Researcher: The target is aromatic-amino-acid aminotransferase from the Pseudomonas syringae group, possibly a single domain of it.

Target sequence: MLNTPHLREQWLSEVEAMRVRIIDMRTRLVEVLAQKVSGRDFSFILRQSGMFSYTGLTPQQVDELKDVHGIYMLRSGRVCMAGLNEGNIDKVCNAIASLFTH

Starting nanobody, numbered sequentially along the chain: QVQLQESGGGLVEAGGSLRLSCLGSGLISSFYLVGWFRQAPGKEREFVASIALRPGTTNYADSVKGRFTISRDNAKNTVYLQMSSLKPEDTAVYYCAGRDYDNNDVWGQGTQVTVSS

Modeller: Every structure and outcome here comes from prediction, with no binding measured.

Researcher: Are V34→Y in the binder's CDR1 and A97→F in its CDR3 likely to strengthen binding?

Modeller: No, they probably weaken it. A97 rests against target W11, which V34 only grazes, and neither aromatic replacement keeps a steady contact. The binder shifts and gains salt bridges to target E14 and E86, but its L33 and F37 come off W11. The two rings may crowd this spot, though neither can be blamed alone.

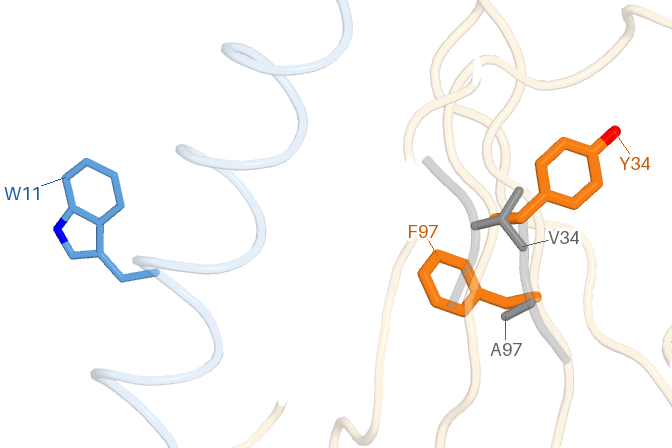
A97→F and V34→Y near target W11, with old side chains gray, new ones orange and target residues blue. Each close-up shows one of several predicted models, with close polar atoms joined by dashes; the text follows the consensus of the predictions, so the two can differ.

Researcher: Is the A97→I variant better, worse or the same as the running best, still the starting design?

Modeller: Better, by prediction, so it becomes the running best. Isoleucine keeps the contact with target W11, while binder S50 gains a hydrogen bond to W11 and binder L33 reaches target V20. A moderately larger hydrophobic side chain plausibly fills the space beside the indole ring more snugly.

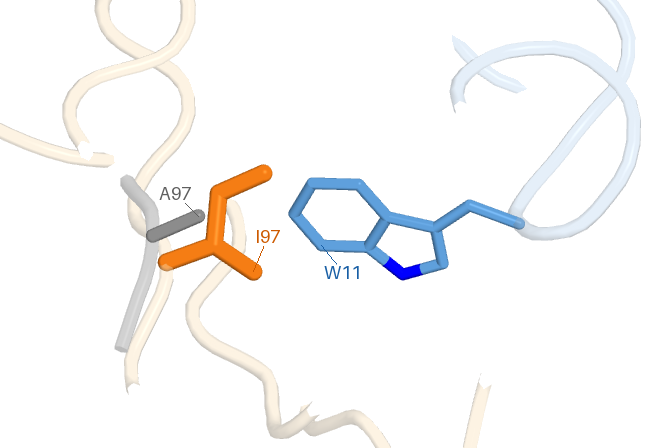
A97→I beside target W11.

Researcher: Does S50→T in CDR2 with G98→R in CDR3 improve binding, or is it a liability?

Modeller: It improves predicted binding, and both changes carry forward. Threonine, with a hydroxyl like serine's, still hydrogen-bonds to and presses against target W11. R98 only brushes W11, where glycine had no steady contact. Binder S29 gains a backbone hydrogen bond to target R28, while the binder loses L33's contact with V20 and R54's salt bridge to E31. These trades don't clearly explain the gain or show which change earns it.

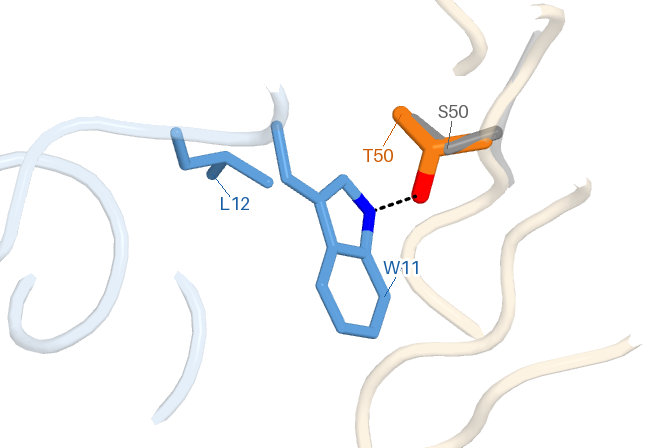
S50→T with target W11 and L12.

Researcher: Is Y101→Q in CDR3 likely to strengthen binding?

Modeller: No, it probably weakens it greatly. The tyrosine lies across target R21, D24 and M25, hydrogen-bonding to D24 and R28 and making a backbone bond with R21. Glutamine keeps much of this and adds a bond to R21, but loses the packing on D24 and the bond to R28. Binder R54 regains its bridge to target E31, to no avail. I infer that the broad ring supplies a fit that a flexible amide cannot.

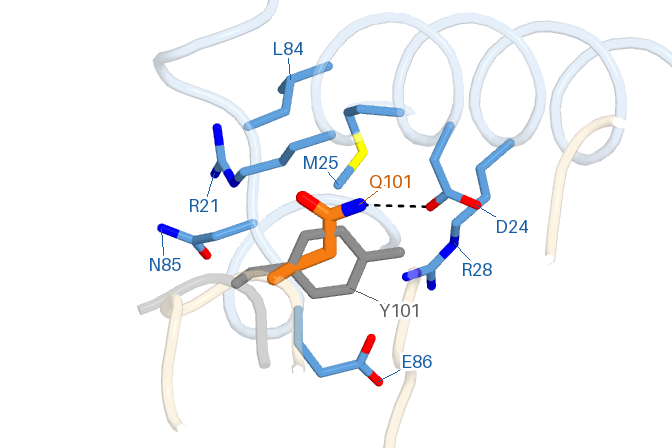
Y101→Q among target R21, D24, M25 and R28.

Researcher: How does A52→Y in CDR2 with D105→P in CDR3 compare with the running best?

Modeller: Far worse in the prediction, with no reliable placement of the binder. A52 only skims target V20, whereas D105 forms a salt bridge with target R8. Proline removes that charge and constrains the backbone, and tyrosine adds considerable bulk. Either could be responsible.

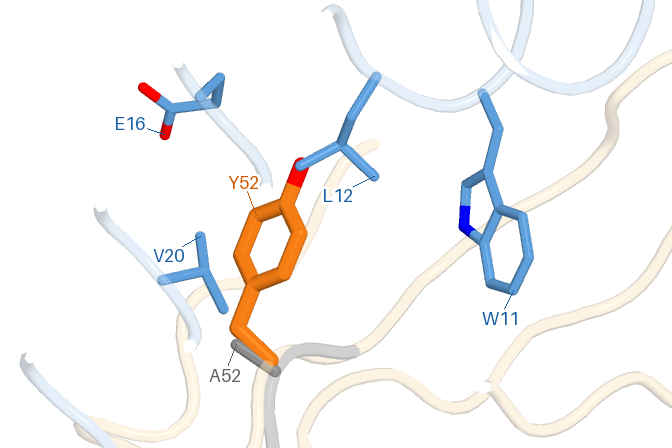
A52→Y, laid onto the earlier pose, near target W11, L12, E16 and V20.

Researcher: Does Y32→W in CDR1 help binding, or is it a liability?

Modeller: It's predicted to be a severe liability. Y32 nestles against target V20, R21 and D24, and with tryptophan the binder finds no convincing position. Being aromatic is apparently not enough, and the larger double ring may not fit against this helix.

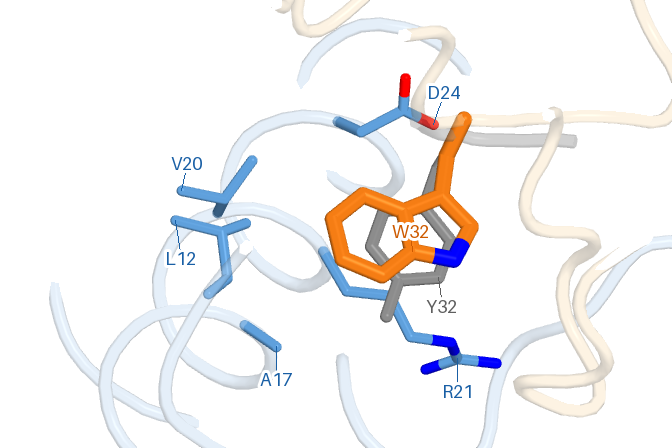
Y32→W with target A17, V20, R21 and D24.

Researcher: Are R99→N and Y101→F, both in CDR3, likely to strengthen binding?

Modeller: No, they probably weaken it sharply, leaving the pose uncertain. Asparagine would relieve the like-charge encounter between binder R99 and target R8, but gives up the long side chain that leans on target W11. Phenylalanine keeps the ring at 101 without the hydroxyl available for hydrogen bonding. Either loss might matter.

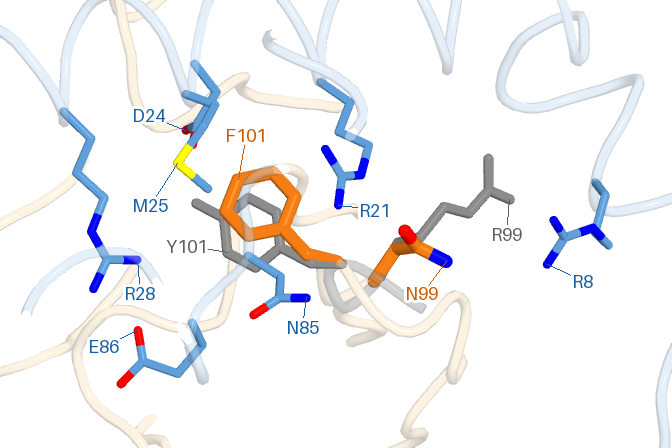
Y101→F and R99→N, laid onto the earlier pose, with target R8, R21, D24, M25 and R28.

Researcher: Is I97→W better, worse or the same as the running best?

Modeller: Much worse, as modelled. Isoleucine sits against target W11, whereas the tryptophan variant has no dependable binding position. Together with the earlier phenylalanine variant, this suggests there is too little room for an aromatic ring.

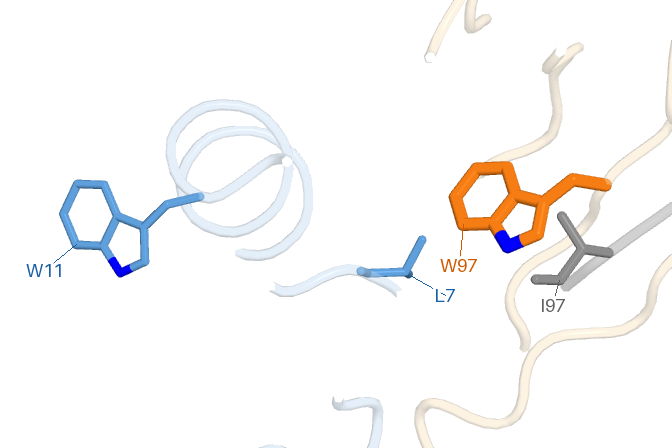
I97→W near target L7 and W11.

Researcher: Is Y32→V an improvement or a liability?

Modeller: A major liability for predicted binding, and again no clear pose emerges. Valine is probably too short to cover target V20, R21 and D24 as tyrosine does. With both a larger and a smaller residue faring badly, the site seems to need a close match in shape.

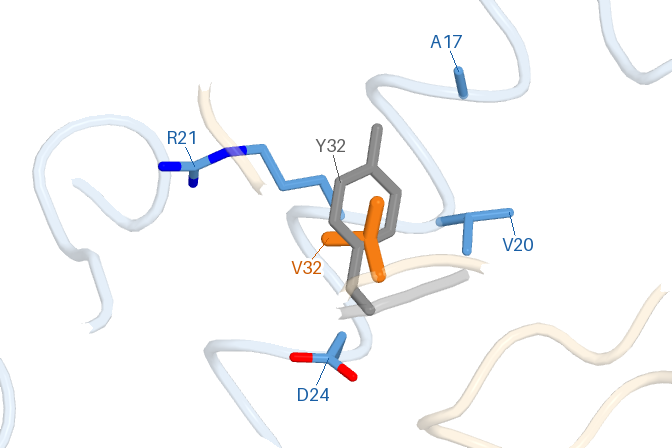
Y32→V, laid onto the earlier pose, beside target A17, V20, R21 and D24.

Researcher: Is V34→L with D105→L likely to strengthen binding?

Modeller: No, it probably weakens it. Position 34 loses its faint touch on target W11, and leucine at 105 cannot form the salt bridge with target R8. The binder slides, bringing its Y32, L33 and R99 onto target A17 and pulling its L33 off W11 and L12. The lost charge pair may have anchored the pose, although this variant doesn't isolate it.

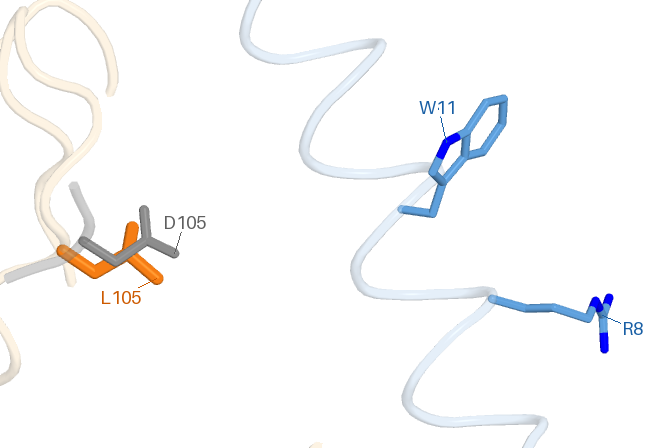
D105→L near target R8 and W11.

Researcher: Where does S29→N in CDR1 stand against the running best?

Modeller: About the same in predicted binding, so serine stays. Both residues make a backbone hydrogen bond with target R28, which may be why exchanging one small polar side chain for another matters little.

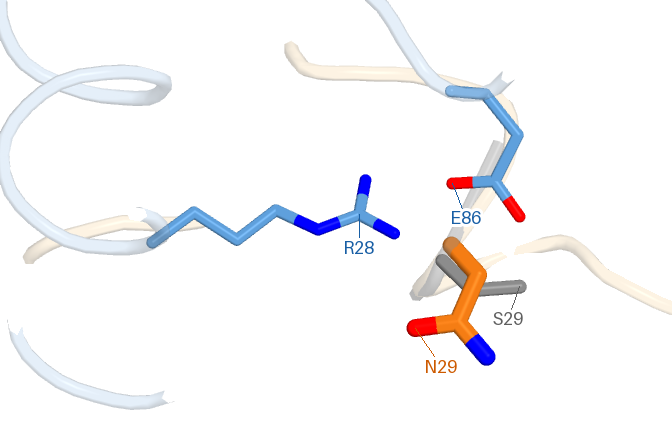
S29→N with target R28 and E86.

Researcher: Does Y32→M with D105→W improve binding, or is it a liability?

Modeller: It's computed to be a serious liability, with no trustworthy pose. Flexible methionine replaces the ring that lies on target V20, R21 and D24, and neutral, bulky tryptophan replaces the charged partner of target R8. Both positions have looked sensitive, and their effects can't be separated here.

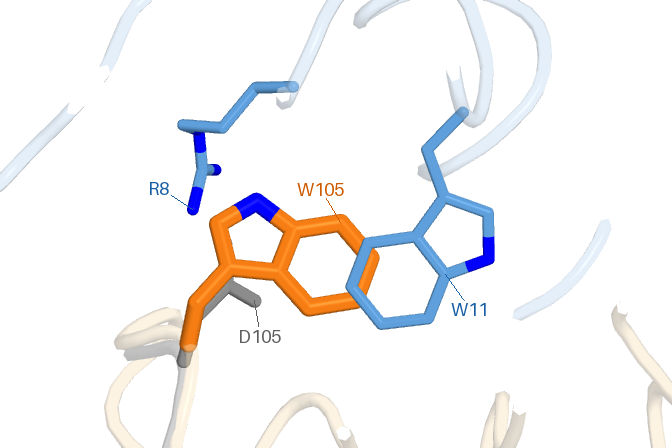
D105→W, laid onto the earlier pose, near target R8 and W11.

Researcher: Are R54→Q in CDR2 and Y101→R likely to strengthen binding?

Modeller: No, they probably weaken it a great deal, and the binder's position becomes unresolved. R54 lies along target D24, T27 and R28 and forms a salt bridge with D24. Glutamine would ease the repulsion from R28 but forfeit that bridge. Arginine at 101 removes the ring and could put positive charge near target R21 and R28. Both are plausible causes.

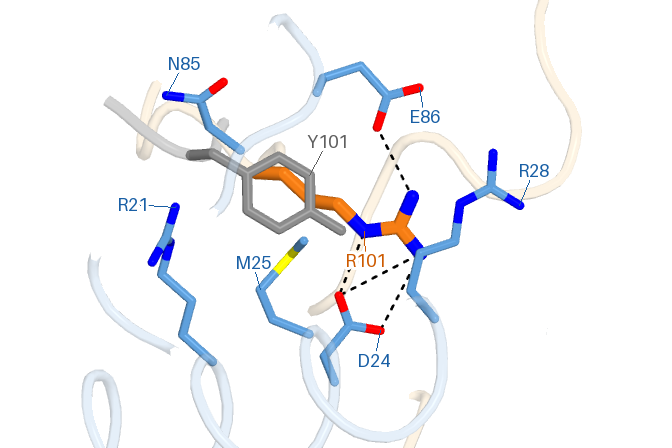
Y101→R among target R21, D24, M25 and R28.

Researcher: Is S30→A in CDR1 with I97→L better, worse or the same as the running best?

Modeller: Far worse by prediction, without a credible pose. S30 has only a glancing contact with target E86, while I97 is seated against target W11. Leucine matches isoleucine in size but branches farther from the backbone, so shape may matter at 97. The serine change could also contribute.

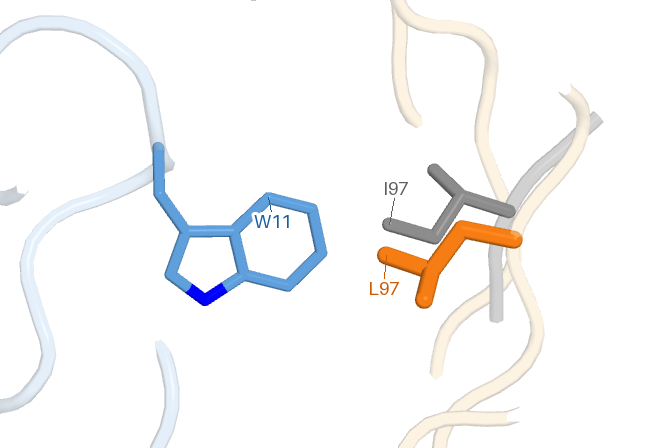
I97→L beside target W11.

Researcher: Does V34→L with N103→S in CDR3 help or hurt binding?

Modeller: It's predicted to help, and this becomes the running best. L34 only grazes target W11, as valine did. S103 keeps asparagine's hydrogen bonds to target R8, including the backbone one, but drops the bond to target E14. Binder R54 recovers its salt bridge to target E31, while binder S29 loses its bond to R28. The contacts don't settle which change helps. Still, leucine is tolerated at 34 here, which casts more suspicion on D105→L in the earlier pairing.

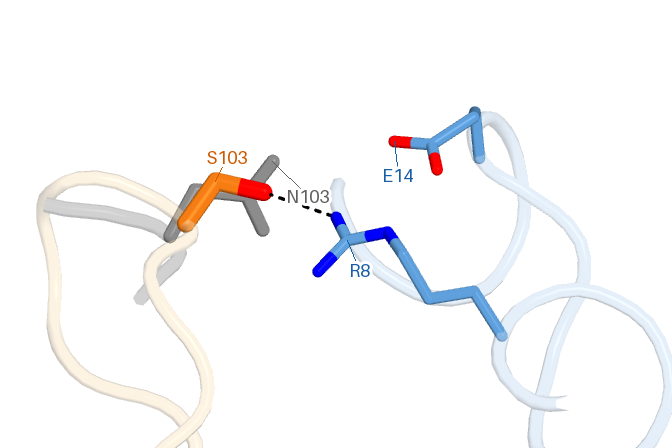
N103→S with target R8 and E14.

Researcher: Are I97→V and D105→T likely to strengthen binding?

Modeller: No, they probably weaken it substantially. The shorter valine no longer holds onto target W11, and uncharged threonine loses target R8. The binder's framework loosens too, with F37 and R45 leaving target L7 and F47 losing its backbone bond to target Q10. A new salt bridge from binder R99 to target E14 doesn't compensate. Either change could start this unravelling.

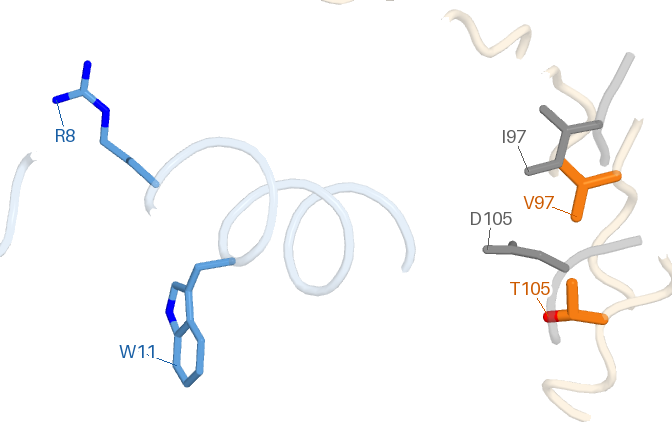
D105→T and I97→V near target R8 and W11.

Researcher: Which design is best overall?

Modeller: The one carrying V34→L, S50→T, A97→I, G98→R and N103→S. It is predicted to bind far better than the start, though confidence in its interface is only moderate.

Final sequence: QVQLQESGGGLVEAGGSLRLSCLGSGLISSFYLLGWFRQAPGKEREFVATIALRPGTTNYADSVKGRFTISRDNAKNTVYLQMSSLKPEDTAVYYCIRRDYDSNDVWGQGTQVTVSS

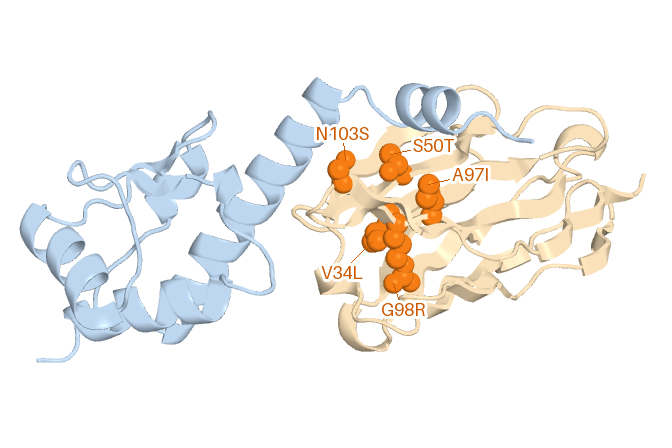
The final complex, with the target pale blue, the binder pale orange and side chains that differ from the start as orange spheres.

Researcher: What does this target want from a binder?

Modeller: The predictions favor a close-fitting, mostly hydrophobic cradle for target W11, built from binder L33, F37, F47, I97 and the long side chain of R99, with a hydroxyl at 50 for hydrogen bonding. Isoleucine at 97 is the only change that improves predicted binding when made alone. Along the target helix from V20 to E31, they favor tyrosines at binder positions 32 and 101, with R54 pairing with the target's acidic residues. At target R8, they favor a small polar residue at binder 103 and aspartate at 105. Every variant replacing that aspartate fares worse, though each carries a second change.

They argue against aromatic bulk at 97, replacing either tyrosine, and accepting new salt bridges at the cost of the packing around target L7 and W11.